# An antibody Fv against an IDEAL domain-containing protein

The target was an IDEAL domain-containing protein, or possibly one domain of it. Its site was mostly helical, with hydrophobic patches among many charged side chains.

Target sequence: MNSKHGLSQGRLNAAKDYTRIFLENISRIELMYQLSLNKKVDGKEAENFIARHIKEIERDWERFKTYIEQRDDMRELD

Starting Fv: VH: EVQLVQSGAEVKKPGSSVKVSCKASGGSILGYTISWVRQAPGQGLEWMGGIIPYYGTANYAQKFQGRVTITADESTSTAYMELSSLRSEDTAVYYCARGEGLPSNLDSWGQGTLVTVSS VL: NFMLTQPHSVSESPGKTVTISCTRSSGSIGGLFLYWYQQRPGSAPTTVIYRAIDRPSGVPDRFSGSIDSSSNSASLTISGLKTEDEADYYCQSVDDNGTIYVFGGGTKLTVL

A model of the two together, with the target as the first chain:
Amino acid sequence: MNSKHGLSQGRLNAAKDYTRIFLENISRIELMYQLSLNKKVDGKEAENFIARHIKEIERDWERFKTYIEQRDDMRELD
Amino acid sequence: EVQLVQSGAEVKKPGSSVKVSCKASGGSILGYTISWVRQAPGQGLEWMGGIIPYYGTANYAQKFQGRVTITADESTSTAYMELSSLRSEDTAVYYCARGEGLPSNLDSWGQGTLVTVSS
Amino acid sequence: NFMLTQPHSVSESPGKTVTISCTRSSGSIGGLFLYWYQQRPGSAPTTVIYRAIDRPSGVPDRFSGSIDSSSNSASLTISGLKTEDEADYYCQSVDDNGTIYVFGGGTKLTVL
């Protein structure tokens, strides 16, 4: 057994909010990538935008895991 | 670094409309959100609405629904906010601000545009 | 729709710590969509905390954010208070759909 969960409907609702955010960030990355290919946005600007969104995805992923796993080290959010 | 440059101060009579522009230079408005936030003298920040210029989709705070129109022109990298049926309580500094998505912080702000409504 | 309530003013001496609260009136304060702005007189706001606890580049680590689910509130904490920290501070969040932005009423920080 590799996981211990005290899941609740409240934690599951929060987890669903993270999935919306993941989709939004990926959609923004895709849009910025396409704008850069079509030369509607400067390539350096698009690169920086994408990098920031990837960093946000990484951070959101760690918080999502903590909500599912109920780890005490996420006390700053709850 | 993106700079958001807004149109100049305006003095308006009650019942009229004002249209404030917000032009991006050194960066783009496509792929971003543009919000309009006002601040009456000595008061706090009040979000009026925002737009995603690529999609053309605008959302408004309920307080301003029906009086405010937010638009964008891709070809000039310019967003606009038009507020109609002006009243004296609409006297404020109007800011535009750029965000990287919905939802996100507003990380680049224009200089503000003072709109004075007086009879 | 919901409101974010902040104290009207707070004050503290240089070198001390101040905490500014932000309480959400309905719905959960949540976690991801809580932002803090600093505004000095005559200037546009600047972000000091985003995503509830994160600092933008250039913001000192004496600025920190936190969430308290039991009181449905967020907090901005400024330690080692400096006179240049004297400003108005606003929290900001979004509705459940992520489309409507809401600012708190603002807090005037005085450093005595």

All structures and binding effects described here were computed, and none was measured. Numbering is sequential along each chain. Binder residues carry VH or VL, and unprefixed residues belong to the target. Each design was made from and compared with the parent, the best design up to that point.

## CDR-L1 and the second CDRs

Design 1 made the edit VL G30->S in CDR-L1, where the glycine had no lasting target contact. Predicted binding was essentially unchanged, and the edit was set aside. The serine hydrogen-bonded to D17, perhaps gaining little over bonding to water.

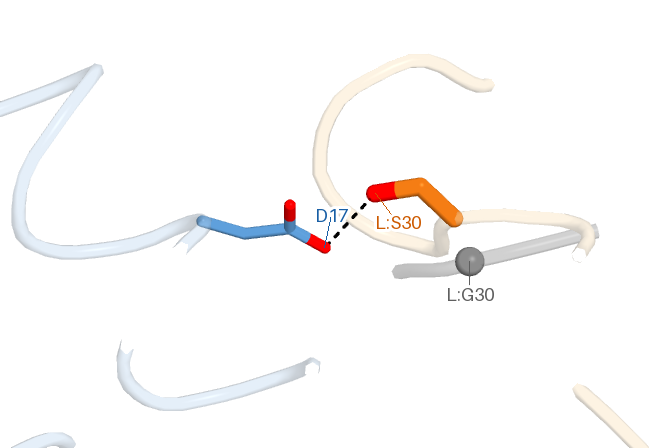
VL G30->S near D17, with the old binder laid onto the new pose (old side chain gray, new orange, target residues blue). Each close-up shows one of several predicted models, with close polar atoms joined by dashes; only those that persist from model to model count as bonds in the text.

Design 2 combined VL G30->S with VH I52->M in CDR-H2, where the isoleucine grazed R28. It ranked higher and became the parent. The methionine also only grazed R28, and the serine had no stable partner, so the contacts left the gain unexplained. Since the serine alone had been neutral, the methionine probably contributed, by itself or through the pairing.

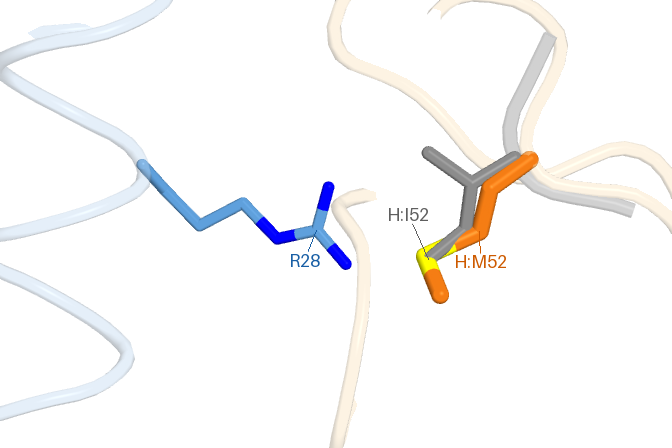
VH I52->M beside R28.

Design 3 introduced VL I53->R in CDR-L2, at a residue with no persistent target contact in the parent. It ranked about level and was not kept. The arginine lay near the like-charged R63 and found no favorable partner.

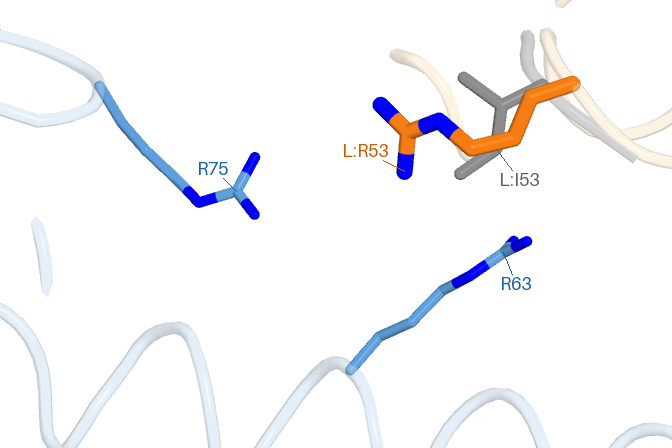
VL I53->R with R63 and R75.

## The VH loops around L31 and L35

Design 4 placed VH G101->Y in CDR-H3, where the glycine lightly brushed R28. Predicted affinity decreased. The tyrosine lay against R28 and L31, and its backbone hydrogen-bonded to R28. These added contacts did not account for the loss, but the loop may have needed glycine's flexibility.

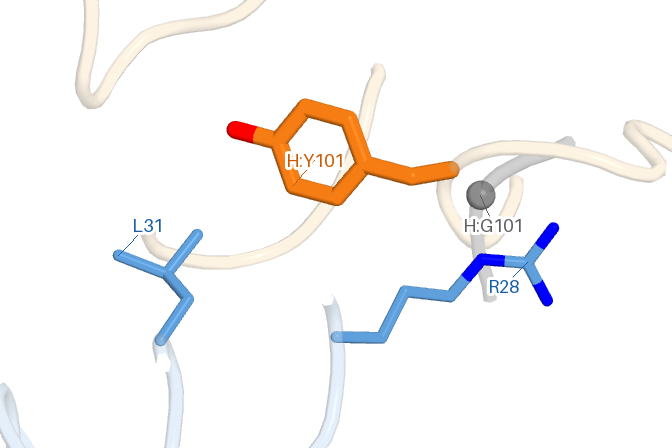
VH G101->Y with R28 and L31.

In design 5, VH L30->H replaced a CDR-H1 leucine that rested on L35. This design ranked lower. The histidine contacted L35 and K40, but its polar ring was probably a poorer match for the hydrophobic L35.

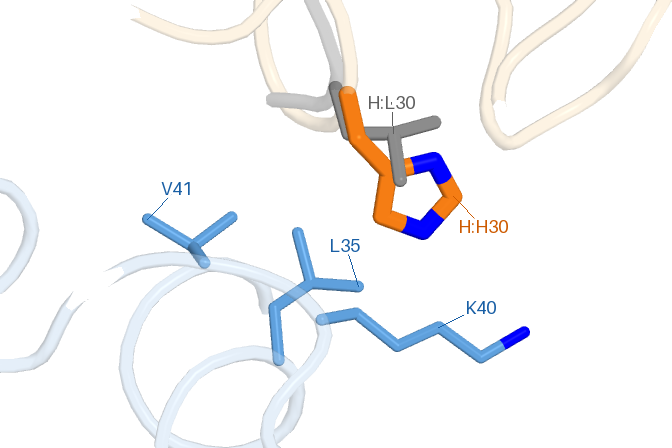
VH L30->H with L35, K40 and V41.

Design 6 changed the next residue, VH G31->V, where the glycine skimmed R28, L31, M32, L35 and F49. The edit was predicted to destabilize the complex. Valine packed against L31 and F49 and made a backbone hydrogen bond to R28. However, VH Y32 lost its contacts with M32 and E45, and VH R98 lost its salt bridge to E45. A side chain in this tight space apparently displaced its neighbors.

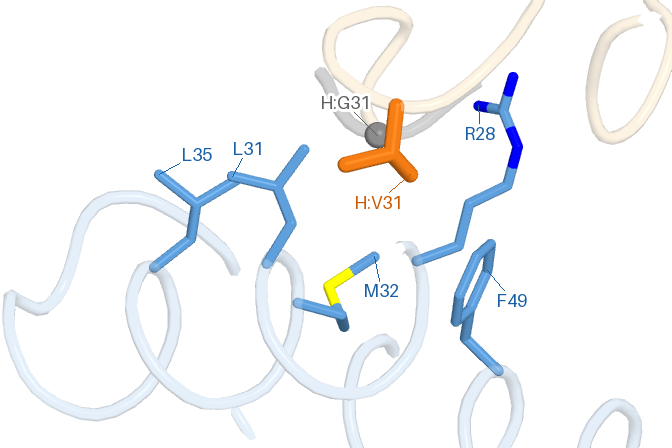
VH G31->V among R28, L31, M32, L35 and F49.

Design 7 paired VH G31->V with VL G31->L, at a CDR-L1 glycine lacking any regular target contact. Predicted binding was reduced, leaving design 2 as the parent. The leucine reached A14 and Y67, and the valine met L31, M32 and F49. The same VH Y32 and VH R98 interactions disappeared, suggesting that the extra packing could not offset the valine's cost.

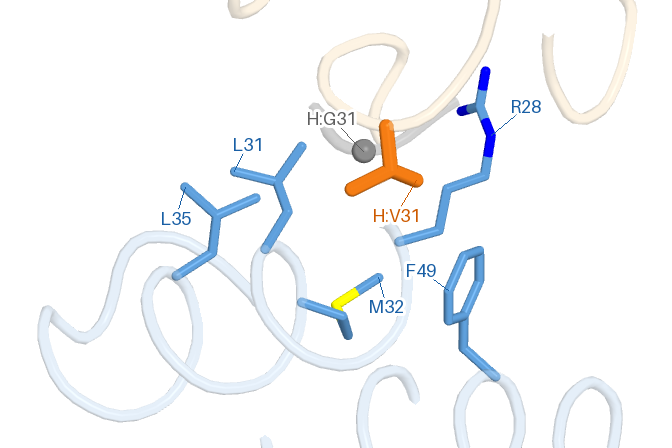
VH G31->V in design 7, with R28, L31, M32, L35 and F49.

## The third CDRs near R20, I21 and E24

Design 8 made VH P103->S in CDR-H3, where the proline sat against I21. Predicted affinity increased, and this became the parent. The serine itself made only glancing contacts. Elsewhere, the VH G31 backbone hydrogen-bonded to R28, while VL S30 and VL F33 engaged D17. Removing proline's rigid ring may have let the surrounding loops settle onto the target.

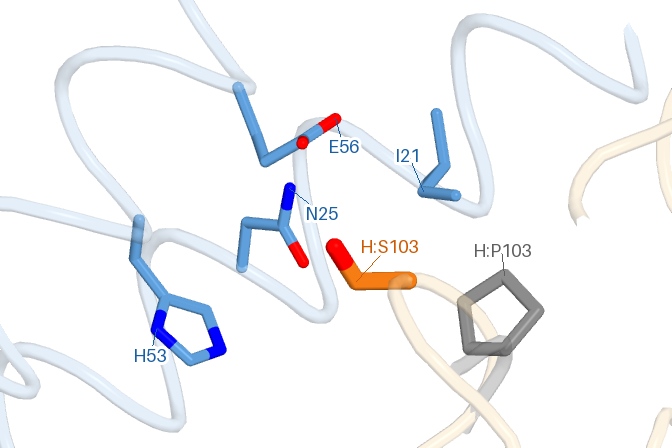
VH P103->S with I21, N25, H53 and E56.

Design 9 edited the adjacent residue, VH L102->Y. The leucine had packed against E24 and hydrogen-bonded to it through the backbone. The design ranked better and was carried forward. The backbones of VH Y102 and VH E100 now bonded to R28, which released VH G31. VH S103 gained a hydrogen bond to R20, and VH S28 met V41. The aromatic ring showed no packing on the target, so the benefit probably came from a rearranged loop.

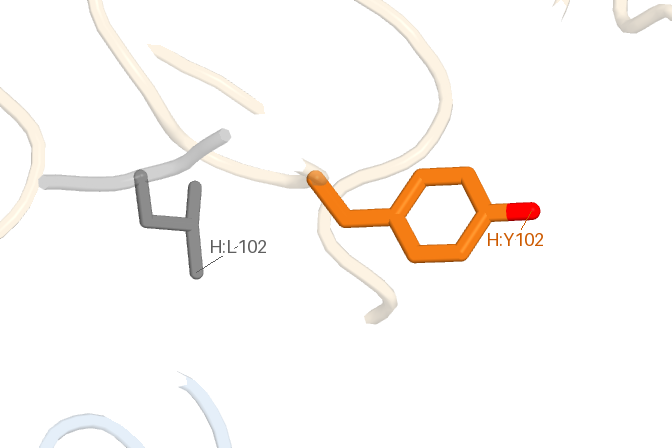
VH L102->Y, with the old binder laid onto the new pose and no target residue near enough to draw.

Design 10 introduced VL D96->G in CDR-L3, where the aspartate's backbone hydrogen-bonded to R20. Predicted binding was about the same, so the parent stayed. Glycine preserved that bond, which needed no side chain, although the neighboring VL D95 lost its own bond to R20.

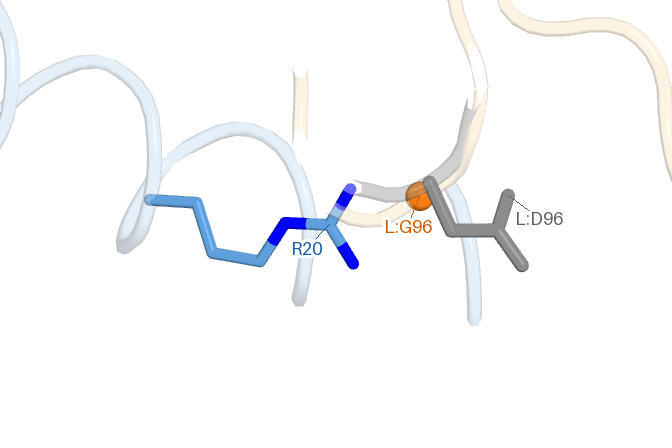
VL D96->G beside R20.

## The charged patches at R59, R63 and E45

In design 11, VL D54->G replaced a CDR-L2 aspartate that formed salt bridges with R59 and R63. It ranked worse. Glycine held neither arginine. Unlike VL D96, this aspartate had engaged the target through its carboxylate, which likely explained the different outcome.

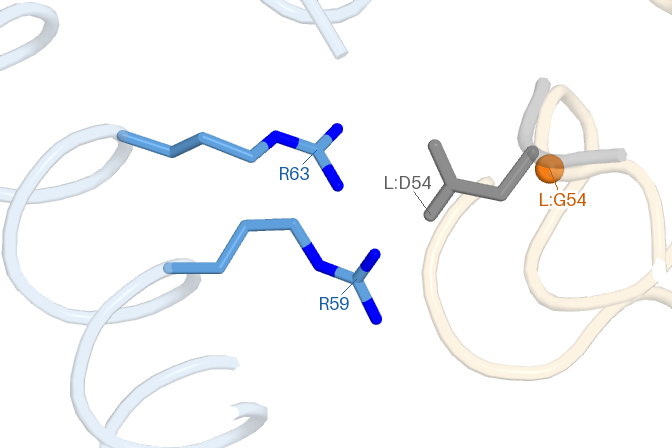
VL D54->G with R59 and R63.

Design 12 combined VL D54->N with VH Y32->R in CDR-H1, where the tyrosine lay against M32 and F49 and hydrogen-bonded to E45. Together they reduced predicted binding. The neutral asparagine kept only a hydrogen bond to R63. The arginine retained F49 and formed a salt bridge with E45, but it sat near the positive R52, and VH R98 lost its own bridge to E45. Either edit could have been responsible.

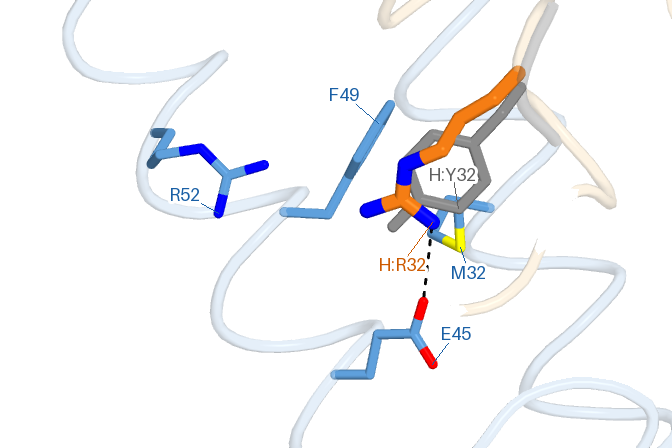
VH Y32->R with M32, E45, F49 and R52.

Design 13 made VH S28->N in CDR-H1, where the serine touched V41 and its backbone hydrogen-bonded to E45. It ranked far lower. Asparagine still touched V41, but the backbone bond vanished, along with the salt bridge from VH R98 to E45 and the bond from VH Y102 to R28. The larger side chain may have shifted the loop and disturbed the polar network beyond it.

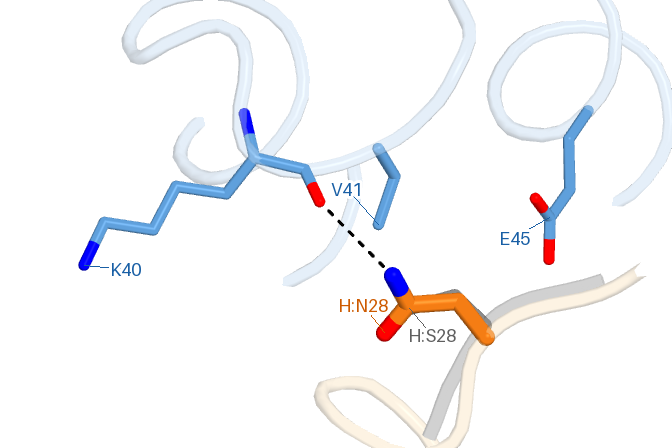
VH S28->N with K40, V41 and E45.

## CDR-L3 and CDR-H1

Design 14 placed VL N97->Y in CDR-L3, at an asparagine only marginally in contact with R20. Predicted affinity hardly moved, and the edit was dropped. Tyrosine engaged R20 no more closely, suggesting a position at the fringe of the site.

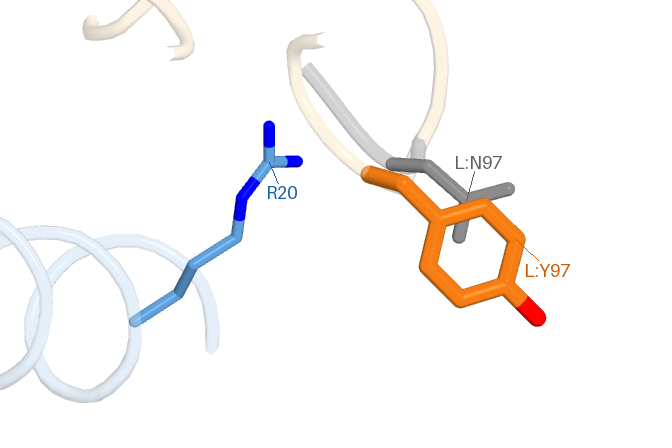
VL N97->Y beside R20.

Design 15 joined VH G31->M with VH Y32->H. The glycine had skimmed L31, M32, L35 and F49, while the tyrosine had contacted M32, F49 and E45. Predicted affinity decreased sharply. Methionine packed across the hydrophobic patch, but histidine only brushed R28 and R52. The salt bridges from VH R98 to E45 and from VH E74 to K40 were both lost. Crowding and the missing tyrosine were each plausible causes, and their effects could not be separated.

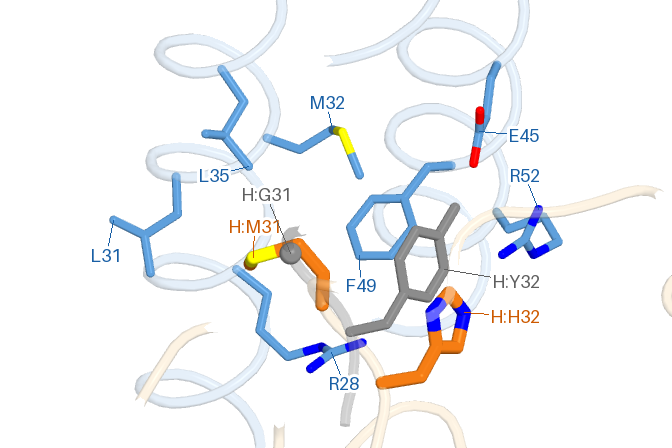
VH G31->M and VH Y32->H with R28, L31, M32, L35, E45, F49 and R52.

## The interface as a whole

Design 9 was the best overall, carrying VH I52->M, VH L102->Y, VH P103->S and VL G30->S. It ranked far higher than the starting Fv, and its interface was predicted with moderate confidence.

Final Fv: VH: EVQLVQSGAEVKKPGSSVKVSCKASGGSILGYTISWVRQAPGQGLEWMGGIMPYYGTANYAQKFQGRVTITADESTSTAYMELSSLRSEDTAVYYCARGEGYSSNLDSWGQGTLVTVSS VL: NFMLTQPHSVSESPGKTVTISCTRSSGSISGLFLYWYQQRPGSAPTTVIYRAIDRPSGVPDRFSGSIDSSSNSASLTISGLKTEDEADYYCQSVDDNGTIYVFGGGTKLTVL

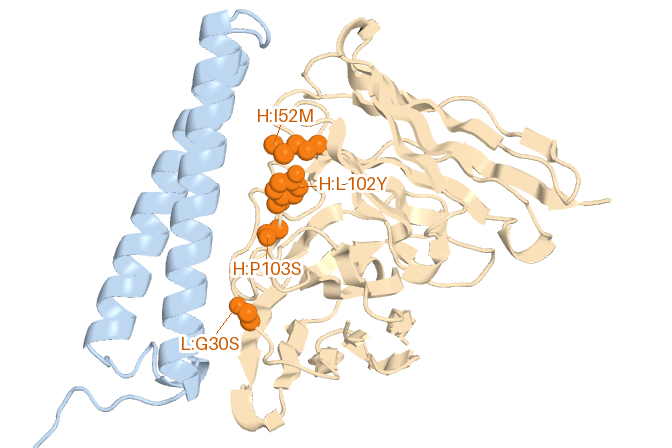
The final complex, with the target pale blue, the binder pale orange and side chains that differ from the start as orange spheres.

The predictions favored a binder that covered L31, M32, L35 and F49 with leucine at VH 30 and tyrosine at VH 32, supported by the unedited VH Y54 and VH Y55. VL L32 and VL F33 covered I21. Complementary charges surrounded this packing: VH R98 faced E45, VH E74 faced K40, VH E100 faced R52, and VL R51 faced E56 and D60. At VL 54, an acidic side chain was preferred opposite R59 and R63.

Loop shape appeared to matter as well. The predictions preferred serine at VH 28 and VH 103, glycine at VH 31 and VH 101, tyrosine at VH 102, and probably methionine at VH 52. They disfavored filling those glycine positions, even when doing so added contacts. They also argued against disturbing the network around E45, since every design that lost its salt bridge with VH R98 ranked below the parent.